# Reading a minibinder's interface with sporulation protein YabP

The target is sporulation protein YabP from Eubacteriales: MNDTNNRVPVKLNGQDVNIQNREKIKVTGVNDIIGFDETFVDIETELGKMLIRGEGLKIARLSLEQHELVINGYVYSCEYEDTNKNKKGIVGRIFR

The starting design is an 86-residue minibinder: SLRERARAALLEALAEARVDPALFEPGVIERFVDAAVRAFFESSGERRDAVLRDGRRVMGFFFGSLVILLVEEDGEFAYYSARLPN

This is the structural model for those sequences.
């Protein structure tokens, strides 16, 4: 057990989202990729479903073991899909 | 034909990934090709998953003329893509 800067860590199953210069987005807590193309990435995370919208989106790194996803491209938005029906807003772009 | 074009794109993405098609169980490549053809005609995407004979996971995502493969390599997924040729 550490005294000052190394306290016993709380087990973290949470999530961080980092957007760098609107050119890269890193998401932790990723459990699965539901679907994507160059304009969107739809993912399952520890905190629910998440939709990332943009242009030229490409997956730069995915580790399901570490629950990490890195996407390069121009980022428009990142939102959780709680109560709305964003699937309808993607004009028939559902994955089967 | 469209099916020949879809197969070419899938095989190109597999070649980029250095995945031997023989590592797929029988019939799986045809199911991926079917998905790619369907995605080309429908306004919706298709996804198909497979486990290669060597244990690696593959996720295929198909829309329009784009074929995307995520291939598991050492605990991480690597991204490969190709387009259906004209």
């Amino acid at each position: 057990m550490n005294d000052t800067n190394n306290r016993v860590p709380v087990k973290l199953n949470g999530q961080d989202v980092n957007i760098q210069n609107r050119e890269k987005i890193k998401v932790t807590g990723v459990n699965d990729i539901i679907g994507f193309d160059e304009t969107f990435v739809d993912i399952e995370t520890e905190l629910g479903k998440m939709l990332i919208r943009g242009e030229g989106l490409k997956i730069a790194r995915l580790s399901l073991e570490q629950h990490e996803l890195v996407i390069n491209g121009y980022v428009y938005s990142c939102e959780y899909e709680d109560t709305n029906k964003n699937k309808k807003g993607i004009v028939g772009r559902i994955f089967r | 034909s469209l099916r020949e074009r879809a197969r070419a794109a899938l095989l190109e993405a597999l070649a980029e990934a250095r995945v031997d098609p023989a590592l797929f169980e029988p019939g799986v490549i045809e199911r991926f090709v079917d998905a790619a053809v369907r995605a080309f005609f429908e306004s919706s995407g298709e996804r198909r998953d497979a486990v290669l004979r060597d244990g690696r996971r593959v996720m295929g995502f198909f829309f329009g003329s784009l074929v995307i493969l995520l291939v598991e390599e050492d605990g991480e997924f690597a991204y490969y893509s190709a387009r259906l040729p004209n």

The site lies mainly along two stretches of the target, both largely β-strand. One runs from Asp32 to Phe40 and mixes acidic residues with the hydrophobic Ile33 and Phe36. The other runs from Lys58 to Leu64 and places basic residues beside Ile59 and Leu62. The binder meets them with its own strands, and initially also touches Phe95 and Arg96 at the target's C-terminus. All structures and binding effects described here are computed rather than measured.

## 1. Tyr79→Gln

Q: If the starting design acquires Tyr79→Gln, which way is binding predicted to move?

A: Upward, most likely, and by a large margin. On the binder's fourth strand, Tyr79 rests against target Phe36 and Ile59. Glutamine keeps the Phe36 contact, reaches target Lys58 and hydrogen-bonds to the backbone of Ile59. A slim amide is well suited to an exposed strand backbone, which may explain the gain. Elsewhere, binder Leu70 picks up target Phe36, while binder Arg38, Glu46 and Arg48 lose their interactions with target Arg96. This variant becomes the running best.

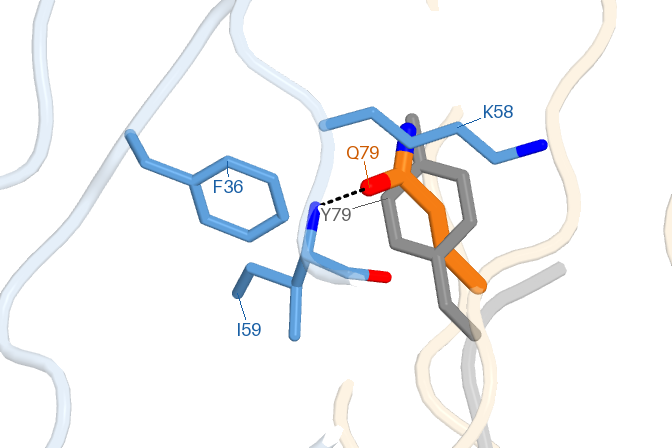
Tyr79→Gln beside target Phe36, Lys58 and Ile59, with the old side chain gray, the new one orange and target residues blue. Dashes in these pictures mark polar contacts in a single prediction; only those that persist from model to model count as bonds in the text.

## 2. Phe77→Ile

Q: Assume Phe77→Ile is introduced. Is binding predicted to drop?

A: Yes, it is predicted to drop sharply. Phe77, also on the binder's fourth strand, makes a backbone-to-backbone hydrogen bond with target Leu62 and lies against Leu62 and Leu64. With isoleucine, no reliable bound arrangement emerges. A shorter, branched side chain may be unable to cover the leucines as a ring does. Phe77 stays.

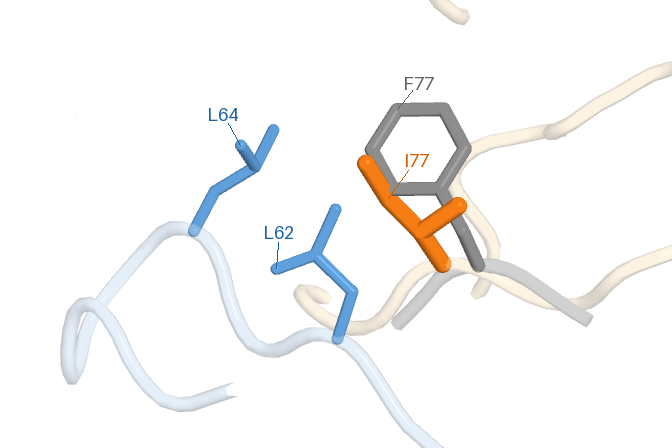
Phe77→Ile with target Leu62 and Leu64.

## 3. Gln79→Trp

Q: What is the verdict on Gln79→Trp?

A: Strongly detrimental, by prediction. Binder Gln79 touches target Phe36 and Lys58 and bonds to the Ile59 backbone, whereas the tryptophan variant cannot be placed on the target with confidence. The bulky indole probably cannot reproduce the amide's close approach. Gln79 is kept.

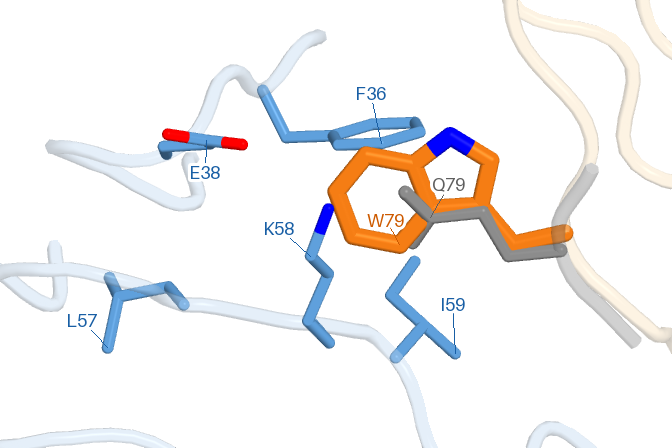
Gln79→Trp among target Phe36, Glu38, Leu57, Lys58 and Ile59.

## 4. Phe61→Trp

Q: Does Phe61→Trp affect how the binder engages the target?

A: It seems to: predicted binding weakens greatly. From the binder's second strand, Phe61 covers target Ile33, Gly35 and Phe36. Tryptophan retains these and adds Ile34, so lost contacts are not the explanation. Glycine leaves room for a ring to lie near the backbone, and that space may fit phenyl better than indole. The running best is unchanged.

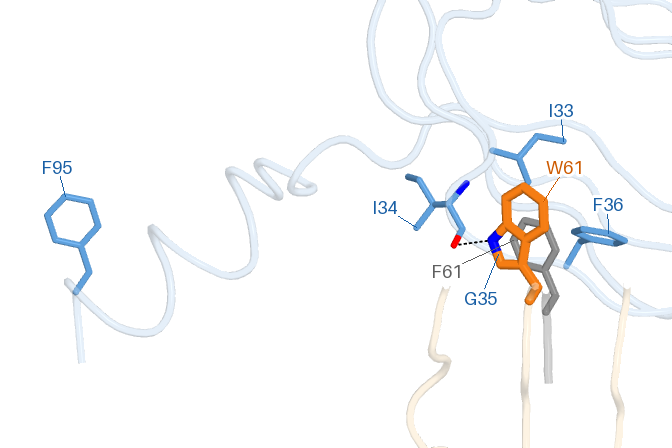
Phe61→Trp with target Ile33, Ile34, Gly35, Phe36 and Phe95.

## 5. Glu76→Arg

Q: Is the Glu76→Arg variant predicted to be a stronger binder?

A: No, it is predicted to be weaker. Glu76, on the binder's fourth strand, leans against target Arg61. Arginine does too, but brings positive charges together. That repulsion plausibly outweighs changes at the target's tail, where binder Glu42 gains a salt bridge to Arg96 and binder Gly45 a backbone hydrogen bond to Ile94. Binder Arg38 also approaches the like-charged target Arg96. The mutation is dropped.

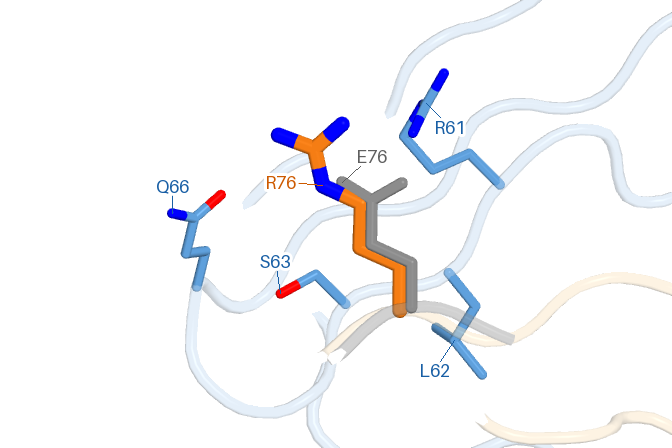
Glu76→Arg near target Arg61, Leu62, Ser63 and Gln66.

## 6. Leu70→Met

Q: Would the Leu70→Met variant be preferred over the running best?

A: No, the running best is expected to bind better. Leu70, on the binder's third strand, sits against target Phe36 and Ile59. Methionine touches both and extends to Leu62, so the contacts alone do not account for the decline. Its flexible chain may fill this hydrophobic patch less snugly than branched leucine.

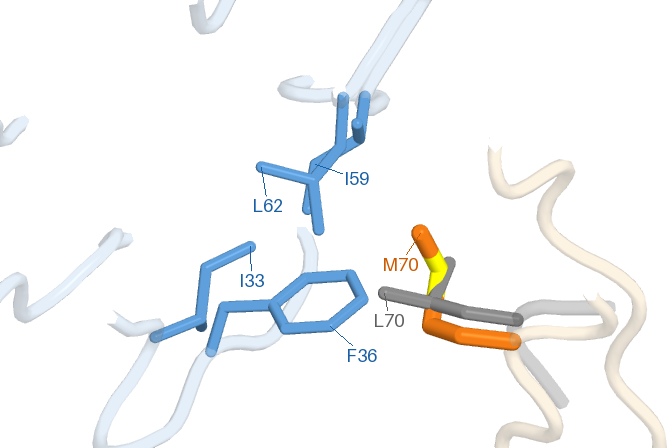
Leu70→Met with target Ile33, Phe36, Ile59 and Leu62.

## 7. Phe62→Val

Q: If the running best acquires Phe62→Val, which way would predicted binding move?

A: Steeply downward, most likely. Neither residue at this position on the binder's second strand makes lasting contact with the target. Neighbouring Phe63 gains a contact with target Phe40, which hardly explains a loss. Phe62 may instead support the binder's own fold, and it is retained.

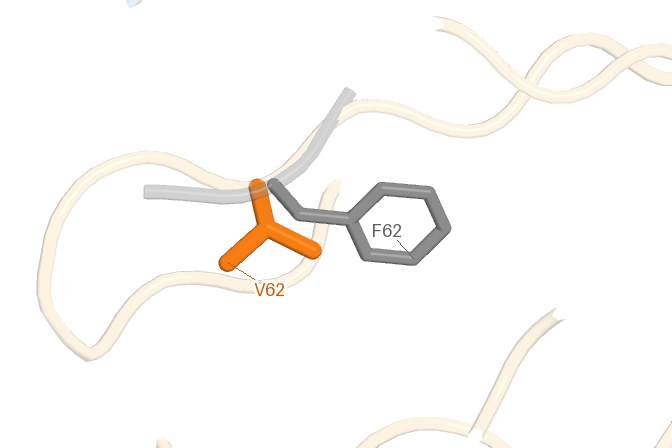
Phe62→Val on the binder, with no target residue near enough to draw.

## 8. Arg47→Tyr

Q: Suppose Arg47→Tyr is introduced. Is binding predicted to fall?

A: Yes, the predicted fall is large. On the binder's first strand, Arg47 forms a salt bridge with target Asp32 and a hydrogen bond to the Ile33 backbone. The tyrosine variant yields no trustworthy complex. A neutral ring cannot make that salt bridge and probably misses the backbone bond too. Arg47 stays.

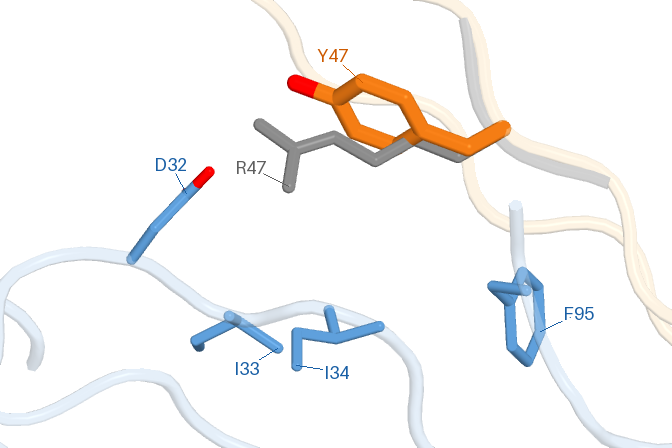
Arg47→Tyr, with the variant laid onto the earlier design's pose, near target Asp32, Ile33, Ile34 and Phe95.

## 9. Phe63→Arg

Q: What is the verdict on Phe63→Arg?

A: Strongly beneficial, by prediction. In the running best, Phe63 on the second strand touches target Asp37. Arginine lies against both Asp37 and target Phe40. A positive side chain with a long aliphatic stem plausibly suits this mix of acidic and aromatic surface, although no salt bridge is modelled. Arg63 joins Gln79 in the running best.

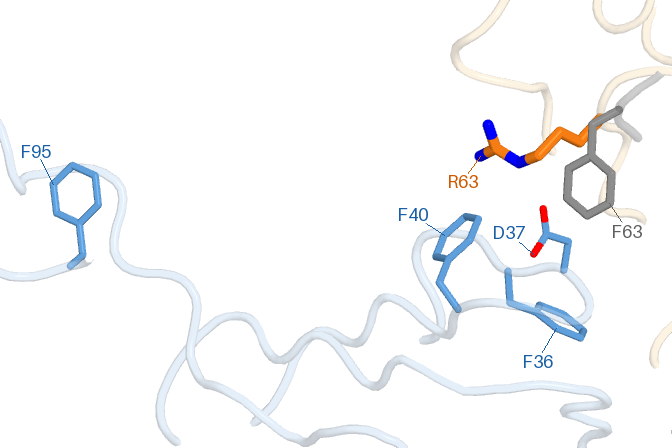
Phe63→Arg beside target Phe36, Asp37, Phe40 and Phe95.

## 10. Ile68→Ser

Q: Does Ile68→Ser change how the binder holds the target?

A: It seems to: predicted binding improves. Position 68, on the binder's third strand, touches target Phe36 both before and after, so the contacts leave the gain unexplained. One possibility is that a small polar residue eases crowding beside the ring. Ser68 is carried forward with Gln79 and Arg63.

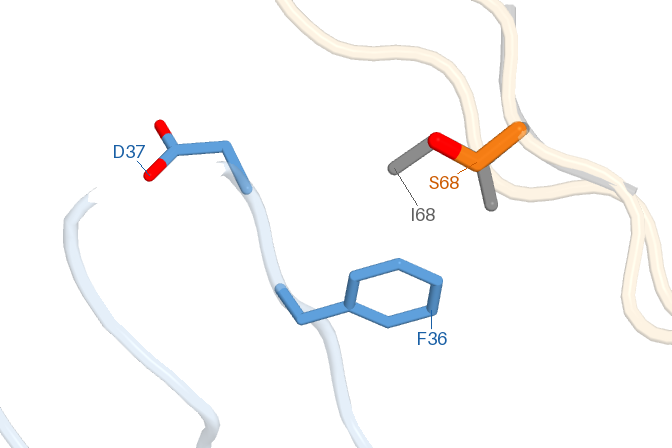
Ile68→Ser with target Phe36 and Asp37.

## 11. Phe77→Tyr

Q: Is the Phe77→Tyr variant expected to bind more strongly?

A: No, it is expected to bind about as well. Tyrosine preserves the backbone hydrogen bond to target Leu62 and the packing against Leu62 and Leu64. Taken with the isoleucine variant, this suggests that the aromatic ring matters and an added hydroxyl makes little difference. The running best keeps Phe77.

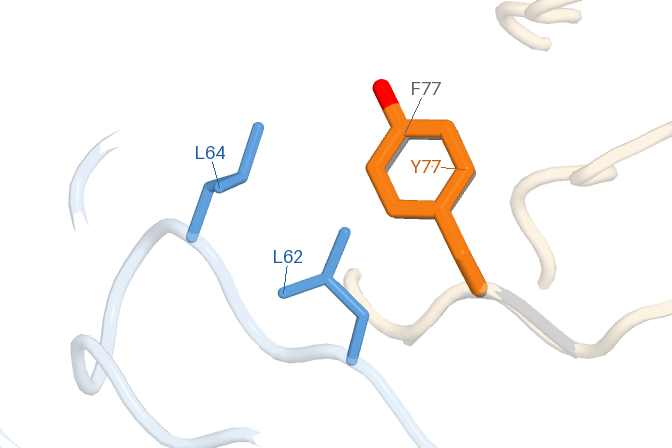
Phe77→Tyr next to target Leu62 and Leu64.

## 12. Leu70→Tyr

Q: Would the Leu70→Tyr variant be preferred for engaging the target?

A: No, the running best is predicted to bind far better. Leucine fits against target Phe36 and Ile59, while tyrosine leaves the binder without a convincing placement. A rigid ring with a polar tip is probably too much for this hydrophobic space. Leu70 remains.

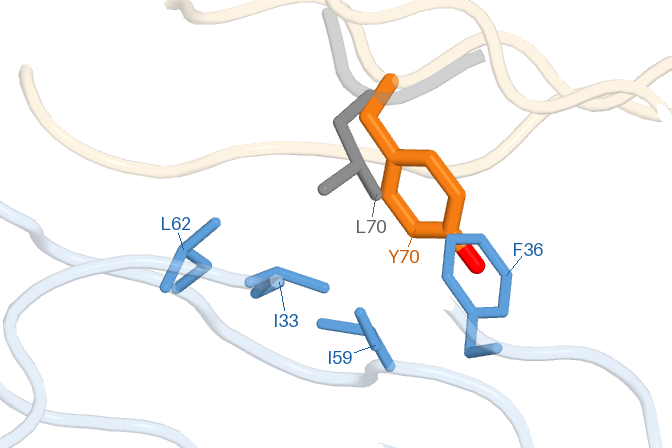
Leu70→Tyr among target Ile33, Phe36, Ile59 and Leu62.

## 13. Gln79→Trp

Q: If the running best, now carrying Arg63 and Ser68, acquires Gln79→Trp, where does predicted binding go?

A: Far downward, most likely. This time the complex can be modelled. Tryptophan still touches target Phe36 and Lys58, but loses both glutamine's packing against Ile59 and its hydrogen bond to that residue's backbone. The original tyrosine also lacks this bond, which supports the inference that it underlies glutamine's advantage. Gln79 stays.

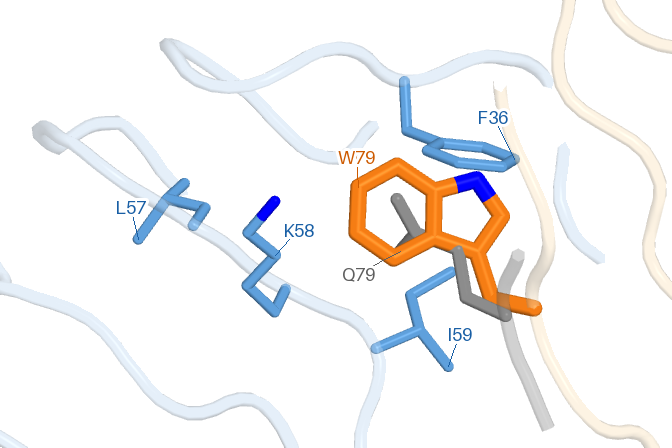
Gln79→Trp with target Phe36, Leu57, Lys58 and Ile59.

## 14. Phe61→Trp

Q: Assume Phe61→Trp is introduced into the current running best. Is binding predicted to drop?

A: Yes, a large drop is predicted here too. Tryptophan keeps target Gly35 and Phe36, adds Ile34 and Phe40, and hydrogen-bonds to Asp37. However, it gives up target Ile33, and binder Arg63 loses its contact with Asp37. Since tryptophan also fares badly without Arg63, a poor fit of the larger ring is the likelier common cause. Phe61 is kept.

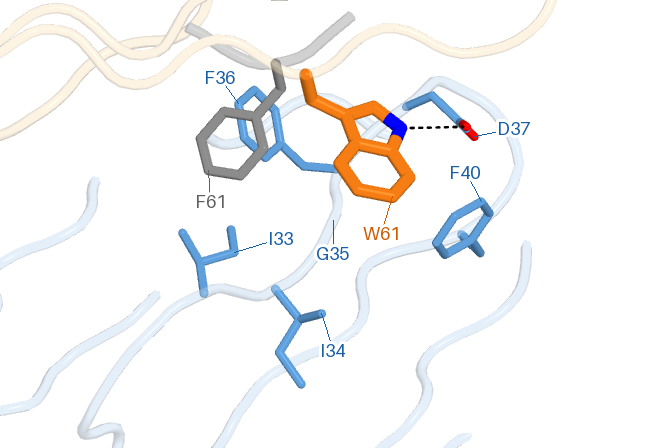
Phe61→Trp with target Ile33, Ile34, Gly35, Phe36, Asp37 and Phe40.

## 15. Arg47→Lys

Q: What is the verdict on Arg47→Lys?

A: Highly detrimental, by prediction. Lysine lies against target Asp32 and maintains the salt bridge, but the hydrogen bond to the Ile33 backbone disappears. Charge alone therefore seems insufficient. Arginine's broad guanidinium group can serve a carboxylate and a backbone carbonyl together, which is harder for lysine's amine. Arg47 remains.

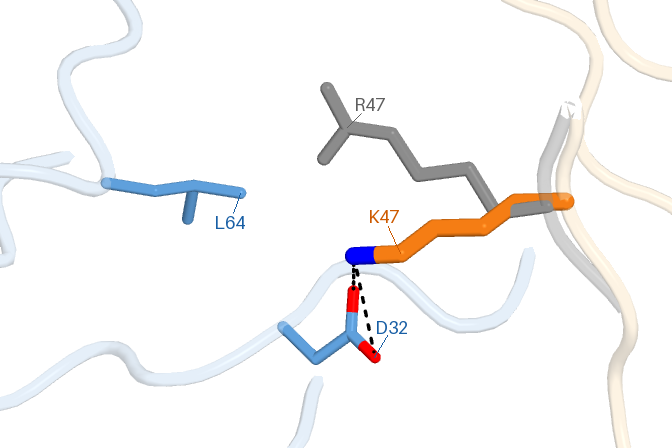
Arg47→Lys, with the old binder laid onto the new pose, near target Asp32 and Leu64.

## 16. Glu76→Met

Q: Does Glu76→Met affect predicted binding?

A: It doesn't appear to. In the running best, Glu76 now forms a salt bridge with target Arg61 as well as resting against it. Methionine loses the charge pairing, keeps the packing and reaches target Ser63. The salt bridge thus looks replaceable, and the earlier arginine penalty more likely reflects repulsion. With no clear gain, Glu76 stays.

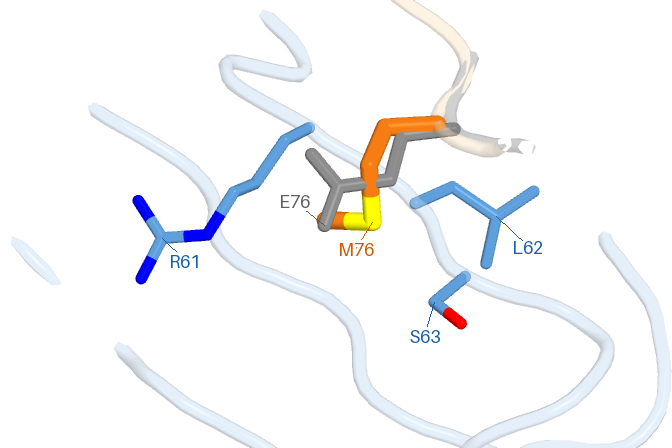
Glu76→Met beside target Arg61, Leu62 and Ser63.

## 17. Phe40→Tyr

Q: Is the variant with Phe40→Tyr in the binder predicted to bind more strongly?

A: No, its predicted binding is about the same. The binder's Phe40 lies in its second helix, and neither it nor tyrosine touches the target consistently. A conservative change outside the contact surface presumably disturbs little. The mutation is not adopted.

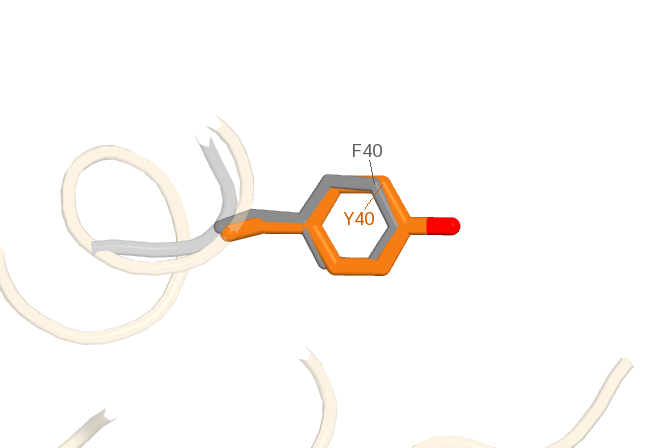
Phe40→Tyr on the binder, with no target residue close enough to show.

## 18. Leu70→Ser

Q: Would the Leu70→Ser variant be chosen over the running best?

A: No, the running best has much better computed binding. The serine variant gives no dependable model of the complex. Serine is probably too short and polar to replace leucine against target Phe36 and Ile59. With methionine and tyrosine also losing ground, this position appears sensitive to both shape and hydrophobicity.

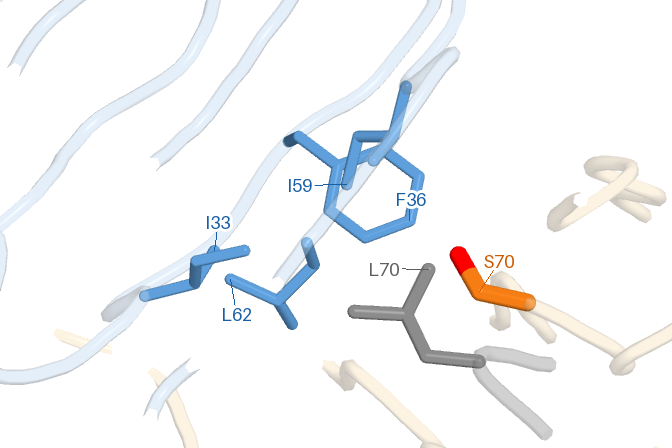
Leu70→Ser near target Ile33, Phe36, Ile59 and Leu62.

## 19. Ala78→Leu

Q: If the running best acquires Ala78→Leu, which way would predicted binding move?

A: Probably nowhere; it stays about level. On the binder's fourth strand, Ala78 only grazes target Ala60. Leucine reaches target Arg61, but that contact seems to bring no net benefit. Ala78 is retained.

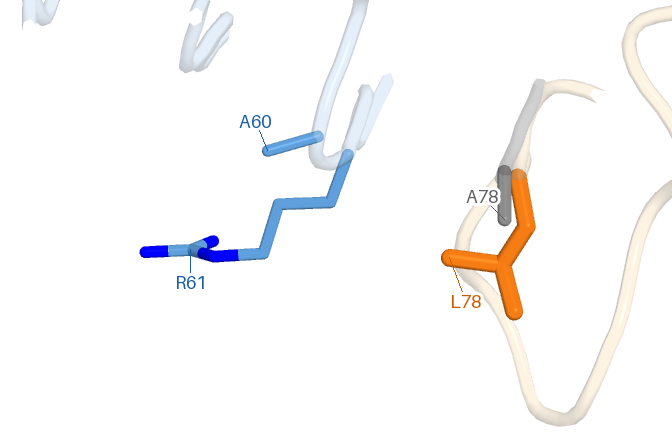
Ala78→Leu with target Ala60 and Arg61.

## The best design and what the target wants

The best design overall carries Phe63→Arg, Ile68→Ser and Tyr79→Gln: SLRERARAALLEALAEARVDPALFEPGVIERFVDAAVRAFFESSGERRDAVLRDGRRVMGFFRGSLVSLLVEEDGEFAQYSARLPN

It is predicted to bind far better than the starting design, and its interface is modelled with confidence.

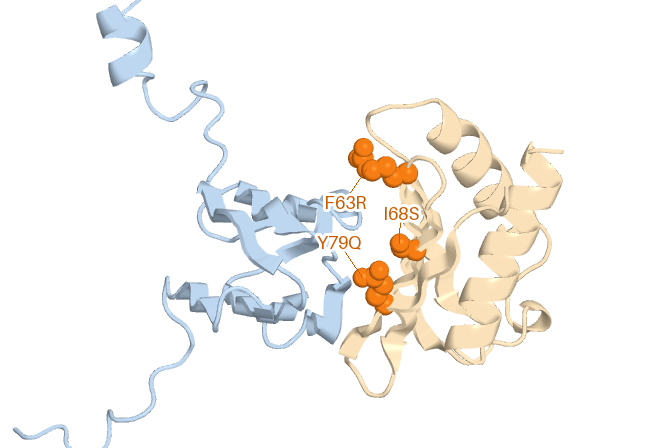
The final complex, with the target pale blue, the binder pale orange and side chains that differ from the start as orange spheres.

The predictions favor a binder that hydrogen-bonds to the target's backbone along both stretches of the site. Binder Arg47 reaches target Ile33 while pairing with Asp32, binder Gln79 reaches target Ile59, and the backbone of binder residue 77 pairs with target Leu62.

Around these bonds they favor closely fitted hydrophobic side chains: phenylalanine at binder position 61 over target Ile33, Gly35 and Phe36, leucine at 70 against target Phe36 and Ile59, and phenylalanine or tyrosine at 77 against target Leu62 and Leu64. Arginine is preferred to phenylalanine at binder position 63, and serine to isoleucine at 68. Position 76 accepts glutamate or methionine, and positions 40 and 78 tolerate the mutations tried. Binder Leu66 touches target Asp37 and binder Arg83 pairs with target Glu38, though no variant tests their importance.

On the binder, the predictions disfavor tyrosine or tryptophan at 79, tryptophan at 61, isoleucine at 77, lysine or tyrosine at 47, and methionine, tyrosine or serine at 70. They also argue against placing arginine at 76 beside target Arg61, and against trading binder Phe62 for valine, even though it makes no lasting contact with the target.